# Antibody Fv variants against glutathione-disulfide reductase

Target, glutathione-disulfide reductase: MLWQVALAEGHALADTLYNNLPRTADHTNVPSAVFTSPPVSCVGYTETQARQVYGEIDVYVSKFTPLRHTLSKRDEKTFMKLIVDRKTDRVVGAHMVGADAPEIIQGVAIAVKCGATKKQFDSTVGIHPSAAEEFVTMRTKRE

Starting Fv, with VH and VL each numbered sequentially: VH: QVQLVQSGAEVKKPGASVKVSCKAFGYTFTTSFMHWVRQAPGQGLEWVGWILPDLDFSNYAQKFQGRVTMTRDTSISTAYMELSRLRSDDTAVYYCARLARPYQPEDIWGQGTMVTVSS VL: DIQMTQSPSSVSASVGDRVTIACRASESVDNYLNWYQQRPGKAPQLLIYAASKLQSGVPSRFSGSGSGTDFTLTINSLQPEDFATYYCQQTYSQRPTFGGGTKLEIK

Structure prediction before any mutation:
Amino acid sequence: MLWQVALAEGHALADTLYNNLPRTADHTNVPSAVFTSPPVSCVGYTETQARQVYGEIDVYVSKFTPLRHTLSKRDEKTFMKLIVDRKTDRVVGAHMVGADAPEIIQGVAIAVKCGATKKQFDSTVGIHPSAAEEFVTMRTKRE
Amino acid sequence: QVQLVQSGAEVKKPGASVKVSCKAFGYTFTTSFMHWVRQAPGQGLEWVGWILPDLDFSNYAQKFQGRVTMTRDTSISTAYMELSRLRSDDTAVYYCARLARPYQPEDIWGQGTMVTVSS
Amino acid sequence: DIQMTQSPSSVSASVGDRVTIACRASESVDNYLNWYQQRPGKAPQLLIYAASKLQSGVPSRFSGSGSGTDFTLTINSLQPEDFATYYCQQTYSQRPTFGGGTKLEIK
Repeated sequence: MLWQVALAEGHALADTLYNNLPRTADHTNVPSAVFTSPPVSCVGYTETQARQVYGEIDVYVSKFTPLRHTLSKRDEKTFMKLIVDRKTDRVVGAHMVGADAPEIIQGVAIAVKCGATKKQFDSTVGIHPSAAEEFVTMRTKRE
Repeated sequence: QVQLVQSGAEVKKPGASVKVSCKAFGYTFTTSFMHWVRQAPGQGLEWVGWILPDLDFSNYAQKFQGRVTMTRDTSISTAYMELSRLRSDDTAVYYCARLARPYQPEDIWGQGTMVTVSS
Repeated sequence: DIQMTQSPSSVSASVGDRVTIACRASESVDNYLNWYQQRPGKAPQLLIYAASKLQSGVPSRFSGSGSGTDFTLTINSLQPEDFATYYCQQTYSQRPTFGGGTKLEIK
């Protein structure tokens, strides 16, 4: 959590964490990325944080090999997670591991910052084929 | 002090399973990839797989697909590797490692766990 | 998976010699290549990352070069403590694979 947030906001976020723990939506709505192989990117809360803040949450997870990688014969996997406040249906966290994670999460972060609901995600037409369309097609809760 | 501490040596018979643990100290366990690498006696290093603990997301080398499972318990900062249907050629030292990355160039290796598979 | 081929598999050299070790990838890995040193009975240690960047605390007699598919580790003025096995590793793909290793024996 901390290194992802620090990558996105630099000195301003570090000052917030040092002086007091960030508990506002603005701090958790900052997108972040780690440029590893595969890249890791997120916005909003982790599952643990979301349970602590909202209590009841729904978690959606998808693990898949993007079409581009199946054609290249590399068994490289993509992970996506959405965390939803059950009471309000708001998407309060999004996490991705995969080749385009920073670019895709940057776009998703706008929706999360604006308070988009899971219903609004689901009603958005996906761009096919793309890895990013998975964020608007996740229908099965992990439980 | 940053370190990875692994469970002790194991002796198994062919067909059994083994589960090796790796406990992390001194760094944030959940946000770093944890790799598993093995080395048979007198042989080279062989990458087995990784887990990203926060997301419970793993990727395995092709030769281990269907036989290896990587899990973790984030409450005790511990990663696990379980290898099933053991064969004599699975005899090796198994390492856990946090490998270097662009903005964190330190690699950290566990002490290794010898797994011996003999009939 | 990307296959990494090291040569030679072993080399015998004297203190003060210059030694080179080659690593070839089955497909381009850009500069995403690491070199490790492993002493007998010890875990591996990172020497070089990003093909040519020395890890902190590594003596300047070690150097790495190359990009794409062909990479070289060079040890100038070999020292007795350089007796070890050396491995290359690509970190380009999600499945970082190692070379077969090169055992360096000091005469």

All structures and binding effects here are computed rather than measured, and may be mistaken.

## CDR-H2 near target Thr46

Trial 1 is VH Asp54Glu, which, if tested, should come out ahead of the starting design. The aspartate only grazes target Thr46 and Lys81, whereas the glutamate rests against Thr46. The charge is unchanged, so the reach of the extra methylene is the likely benefit. Elsewhere, VH Phe57 loses its packing with target Thr78, and VL Gln94 with target Lys77. This variant becomes the current lead.

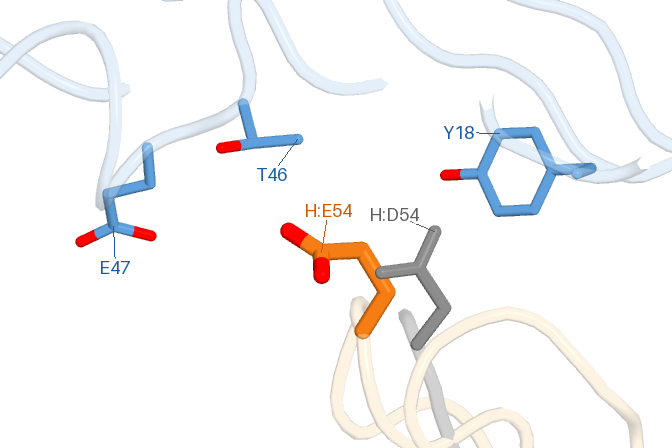
VH Asp54Glu, with the old side chain in gray, the new one in orange, and target Tyr18, Thr46 and Glu47 in blue. These views use one predicted model apiece and draw its polar contacts as dashes; only those that persist from model to model count as bonds in the text.

## CDR-L3 along target Ser37

Trial 2 introduces VL Thr91Ser, and the Fv is now predicted to bind less readily. In the current lead the threonine just brushes target Ser37, while the serine makes a backbone hydrogen bond to it. The pose also shifts: VH Tyr103 replaces VH Pro102 against target Phe35, VL Gln94 regains its packing with target Lys77, and VL Tyr92 comes away from target Arg74. The branched threonine may help hold the loop's shape, though no single contact explains the loss. Threonine stays.

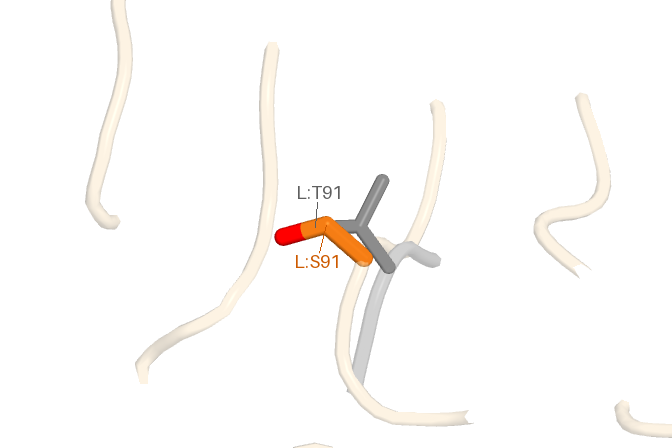
VL Thr91Ser, with no target residue close enough to be drawn.

Trial 3 is VL Ser93Thr, and the predicted outcome is about the same affinity. Both residues make a backbone hydrogen bond to target Ser37. The threonine also leans on target Arg74, and VL Gln94 picks up packing with target Lys77. These additions bring no clear advantage, so the mutation is not carried forward.

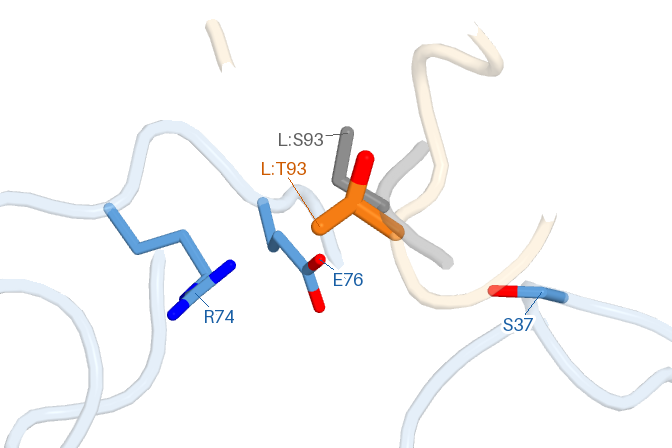
VL Ser93Thr beside target Ser37, Arg74 and Glu76.

## The VH rim of the interface

Trial 4, VH Thr28Leu/Tyr103Leu, should outperform the current lead if tested. Beforehand, VH Thr28 in CDR-H1 skims target Asn20, and VH Tyr103 in CDR-H3 skims target Leu13. Neither leucine keeps a lasting contact with the target. VL Gln94 gains packing with target Lys77, while VH Pro102 loses it with target Phe35. The contacts do not explain the gain, and neither mutation can be credited alone. Both join VH Asp54Glu in the current lead.

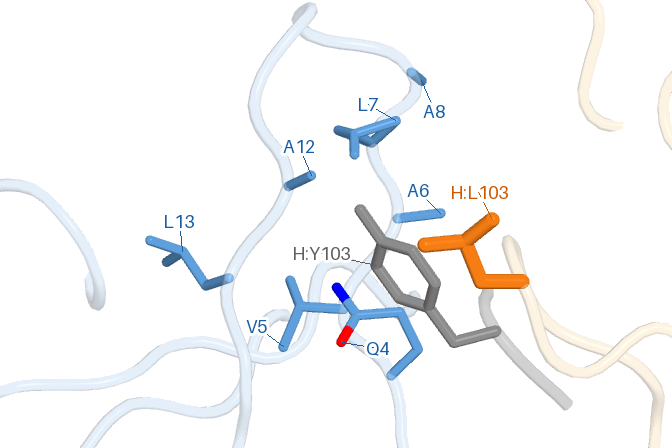
VH Tyr103Leu near target residues including Gln4, Leu7, Ala12 and Leu13.

Trial 5 brings in VH Glu54Tyr, and the Fv is expected to bind much as before. In the current lead, the glutamate lies against target Tyr18 and Thr46. With the pose shifted, the tyrosine keeps Thr46 and trades Tyr18 for packing and a hydrogen bond with target His95. Two chemically different residues do about equally well, which suggests that reaching farther than aspartate matters more here than charge. Glutamate is retained.

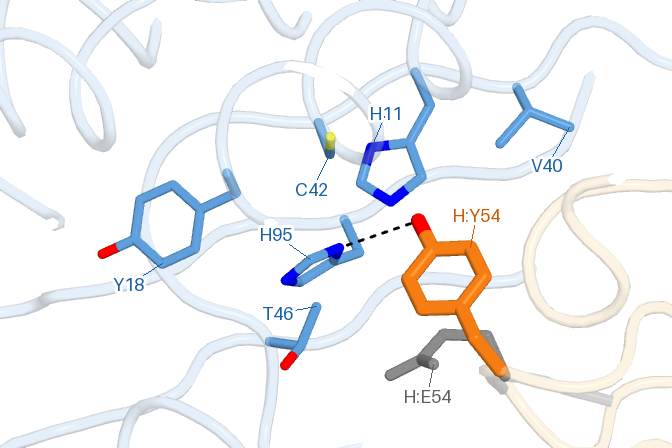
VH Glu54Tyr among target residues including Tyr18, Val40, Thr46 and His95.

## CDR-L3 and CDR-H2 around the target loop from Arg74 to Lys77

Trial 6 is VH Ser58Gln/VL Arg95Tyr, for which the prediction is a loss of affinity. VH Ser58 makes a backbone hydrogen bond to target Lys77, but the glutamine has only a glancing contact with target Lys63. VL Arg95 lies against target Asp75 and forms a salt bridge with it. The tyrosine still packs there and hydrogen-bonds to both the side chain and the backbone of Asp75, but it cannot pair charges. Either lost interaction, or the accompanying shift in pose, could be responsible. Neither mutation is kept.

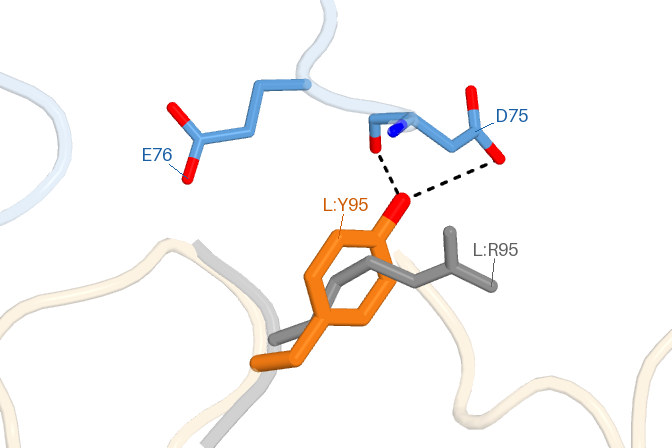
VL Arg95Tyr beside target Asp75 and Glu76.

Trial 7, VL Gln94Phe/Arg95Asn, should fall far behind the current lead if tested. VL Gln94 ordinarily nestles among target Pro38, Glu76 and Lys77 and hydrogen-bonds to the Lys77 backbone, while VL Arg95 pairs with target Asp75. The variant cannot be placed reliably on the target, so its contacts are unknown. A phenylalanine side chain cannot supply that hydrogen bond, and asparagine lacks the positive charge, so either mutation could contribute. The pair is dropped.

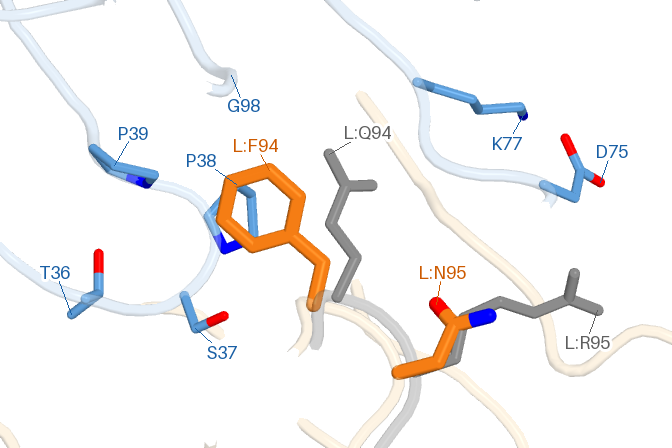
VL Gln94Phe/Arg95Asn laid onto the earlier design's pose, near target Ser37, Pro38, Asp75 and Lys77.

Trial 8 makes VL Gln94Arg alone, and the Fv is now predicted to bind far less readily. Again no dependable pose emerges, although VL Arg95 is intact, so replacing the glutamine can be enough for a large loss. Arginine is longer and would bring a positive charge near target Lys77. Together with trial 7, this suggests that the site suits a neutral amide better than a bulkier group. Glutamine stays.

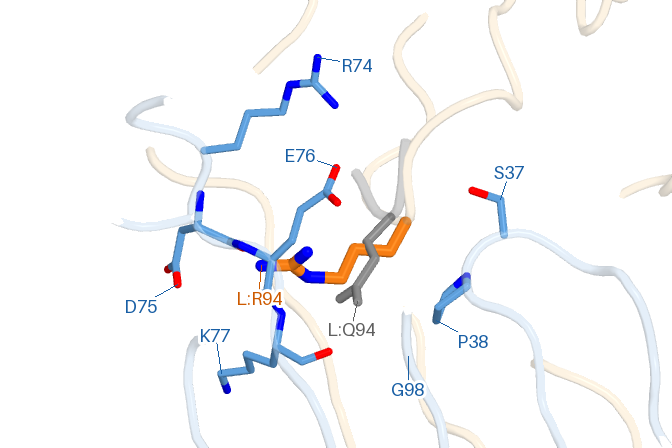
VL Gln94Arg laid onto the earlier design's pose, near target Pro38, Arg74, Glu76 and Lys77.

Trial 9 is VH Asn59Glu, with lower affinity as the predicted outcome. The asparagine lightly touches target Asp75 and Lys77, and the glutamate is just as loosely engaged with target Glu76 and Lys77. Meanwhile, VL Gln94 loses its packing with Lys77 and VL Arg95 its packing with Asp75. An added carboxylate near two acidic target residues may unsettle the way CDR-L3 meets this loop. The current lead is unchanged.

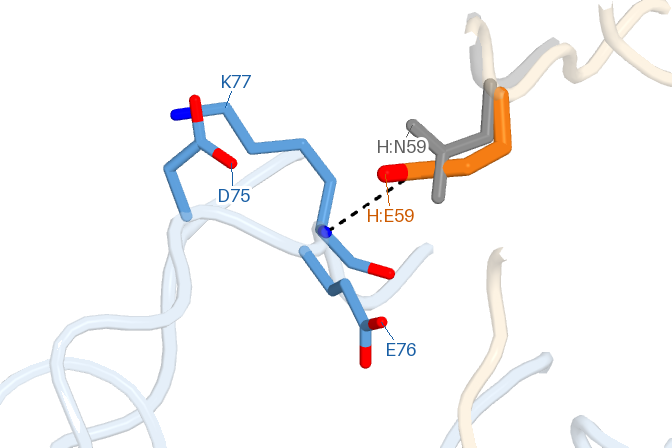
VH Asn59Glu beside target Asp75, Glu76 and Lys77.

Trial 10, VH Phe57Asp/Ser58Glu, should trail the current lead by a wide margin if tested. The ring of VH Phe57 lies across target Lys63, Lys77, Thr78, Phe79 and Val97, and VH Ser58 adds its backbone hydrogen bond to Lys77. The variant yields no trustworthy pose. Although the lysines might seem to invite acidic partners, their aliphatic stems can form a nonpolar surface with Phe79 and Val97. Removing the ring from that surface is a plausible cause, but the two mutations are not tried separately. Both are discarded.

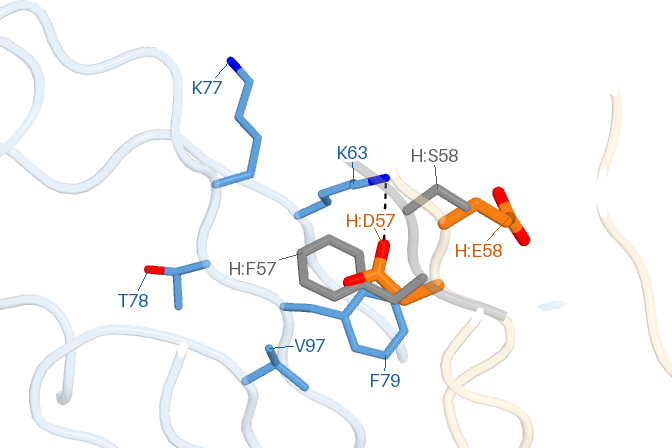
VH Phe57Asp/Ser58Glu with target Lys63, Lys77, Thr78, Phe79 and Val97.

Trial 11 introduces VL Tyr92Asp, and the Fv is now expected to bind more readily. The aspartate preserves the tyrosine's backbone hydrogen bond to target Ser37 and adds a salt bridge to target Arg74. The pose shifts, and Arg74 also gains a backbone hydrogen bond with VL Ser28 and packing with VL Ser93. This fuller engagement of the arginine probably accounts for the gain. The mutation joins the three VH mutations in the current lead.

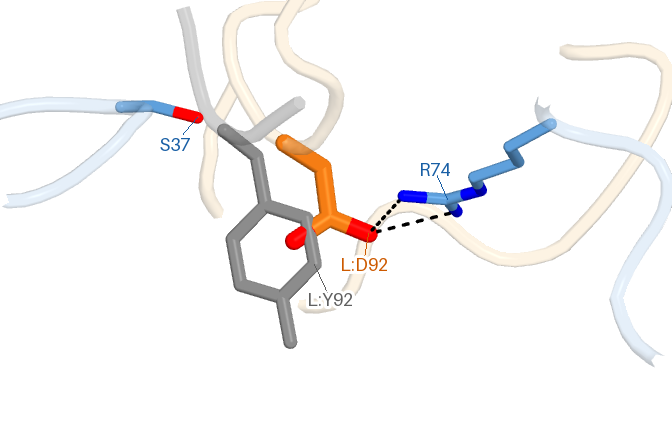
VL Tyr92Asp beside target Ser37 and Arg74.

## CDR-H1 and CDR-H3 near target Val34 to Val40

Trial 12 is VH Met34Ile, and the prediction is essentially no change in affinity. Neither residue holds a contact with the target. This position usually points into the VH core, where one hydrophobic side chain may stand in for another. Methionine is retained.

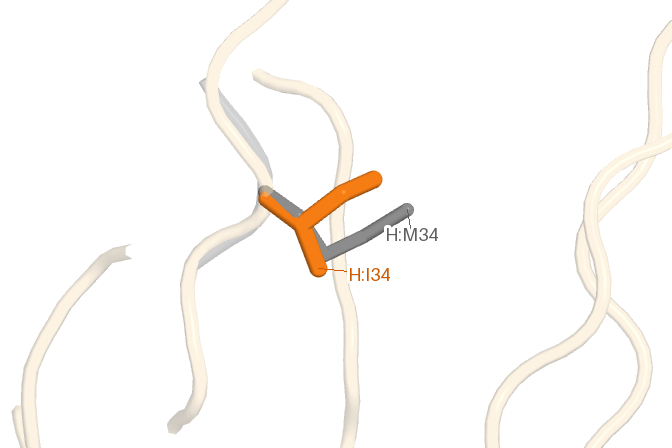
VH Met34Ile, with no target residue near enough to appear.

Trial 13, VH Arg101Glu, should come out about level with the current lead if tested. The arginine rests against target Val34 and Thr36, and the glutamate keeps only Thr36. Neither forms a salt bridge, which may be why reversing the charge matters so little. Arginine stays.

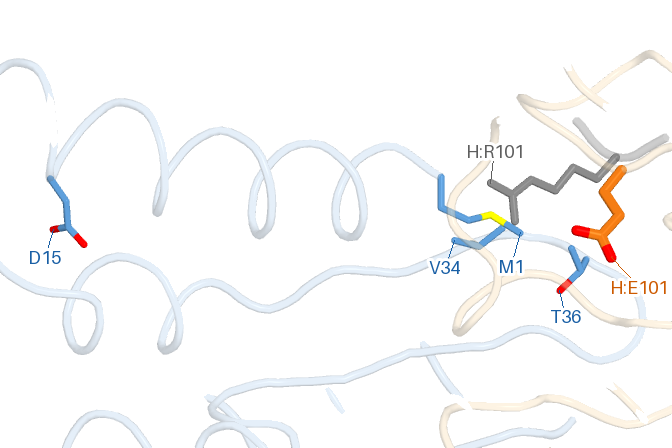
VH Arg101Glu with target Met1, Asp15, Val34 and Thr36.

Trial 14 makes VH Phe33Leu, and the Fv is predicted to bind less readily. The phenylalanine spans target Thr36, Pro38 and Val40, whereas the leucine only grazes target Ser37 and Pro38. Both side chains are hydrophobic, so the breadth and flat face of the ring appear to be what this surface needs. Phenylalanine is kept.

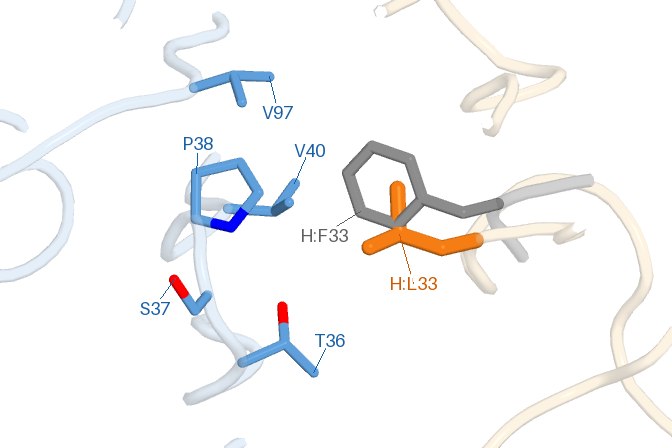
VH Phe33Leu with target Thr36, Ser37, Pro38, Val40 and Val97.

## The whole interface

The best design of the series is the one from trial 11, carrying VH Thr28Leu/Asp54Glu/Tyr103Leu and VL Tyr92Asp. The predictions rank it far above the start, and its interface is modelled with confidence.

Its sequence: VH: QVQLVQSGAEVKKPGASVKVSCKAFGYLFTTSFMHWVRQAPGQGLEWVGWILPELDFSNYAQKFQGRVTMTRDTSISTAYMELSRLRSDDTAVYYCARLARPLQPEDIWGQGTMVTVSS VL: DIQMTQSPSSVSASVGDRVTIACRASESVDNYLNWYQQRPGKAPQLLIYAASKLQSGVPSRFSGSGSGTDFTLTINSLQPEDFATYYCQQTDSQRPTFGGGTKLEIK

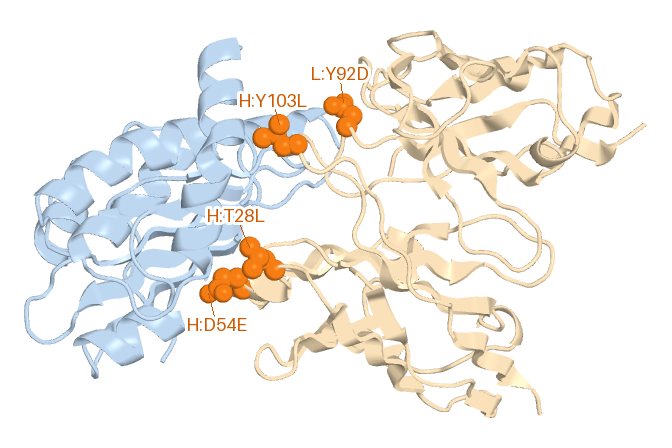
The whole final complex, with the target in pale blue, the binder in pale orange, and side chains that differ from the start as orange spheres.

On VH, the predictions favor broad nonpolar side chains: an aromatic ring at VH 33 over target Thr36, Pro38 and Val40, and probably another at VH 57 against target Phe79, Val97 and the nearby lysines. VH Trp50, Leu52 and Leu55 extend this packing but are not varied. At VH 54, a side chain long enough to settle against target Thr46 is preferred, and glutamate and tyrosine serve about equally. The leucines at VH 28 and 103 are favored as a pair, for no evident reason.

On VL, the predictions favor well-matched polar groups. These are aspartate at VL 92, which joins VL Glu27 at target Arg74, glutamine at VL 94 against the backbone of target Glu76 and Lys77, and probably arginine at VL 95 opposite target Asp75. VL 91 to 93 hold target Ser37 through backbone hydrogen bonds, with threonine preferred to serine at VL 91.

The mutations tried at VH 34, VH 101 and VL 93 make little predicted difference. The predictions disfavor shrinking VH Phe33 to leucine, putting glutamate at VH 59, making VH 57 and 58 acidic together, and placing a bulky or positively charged side chain at VL 94.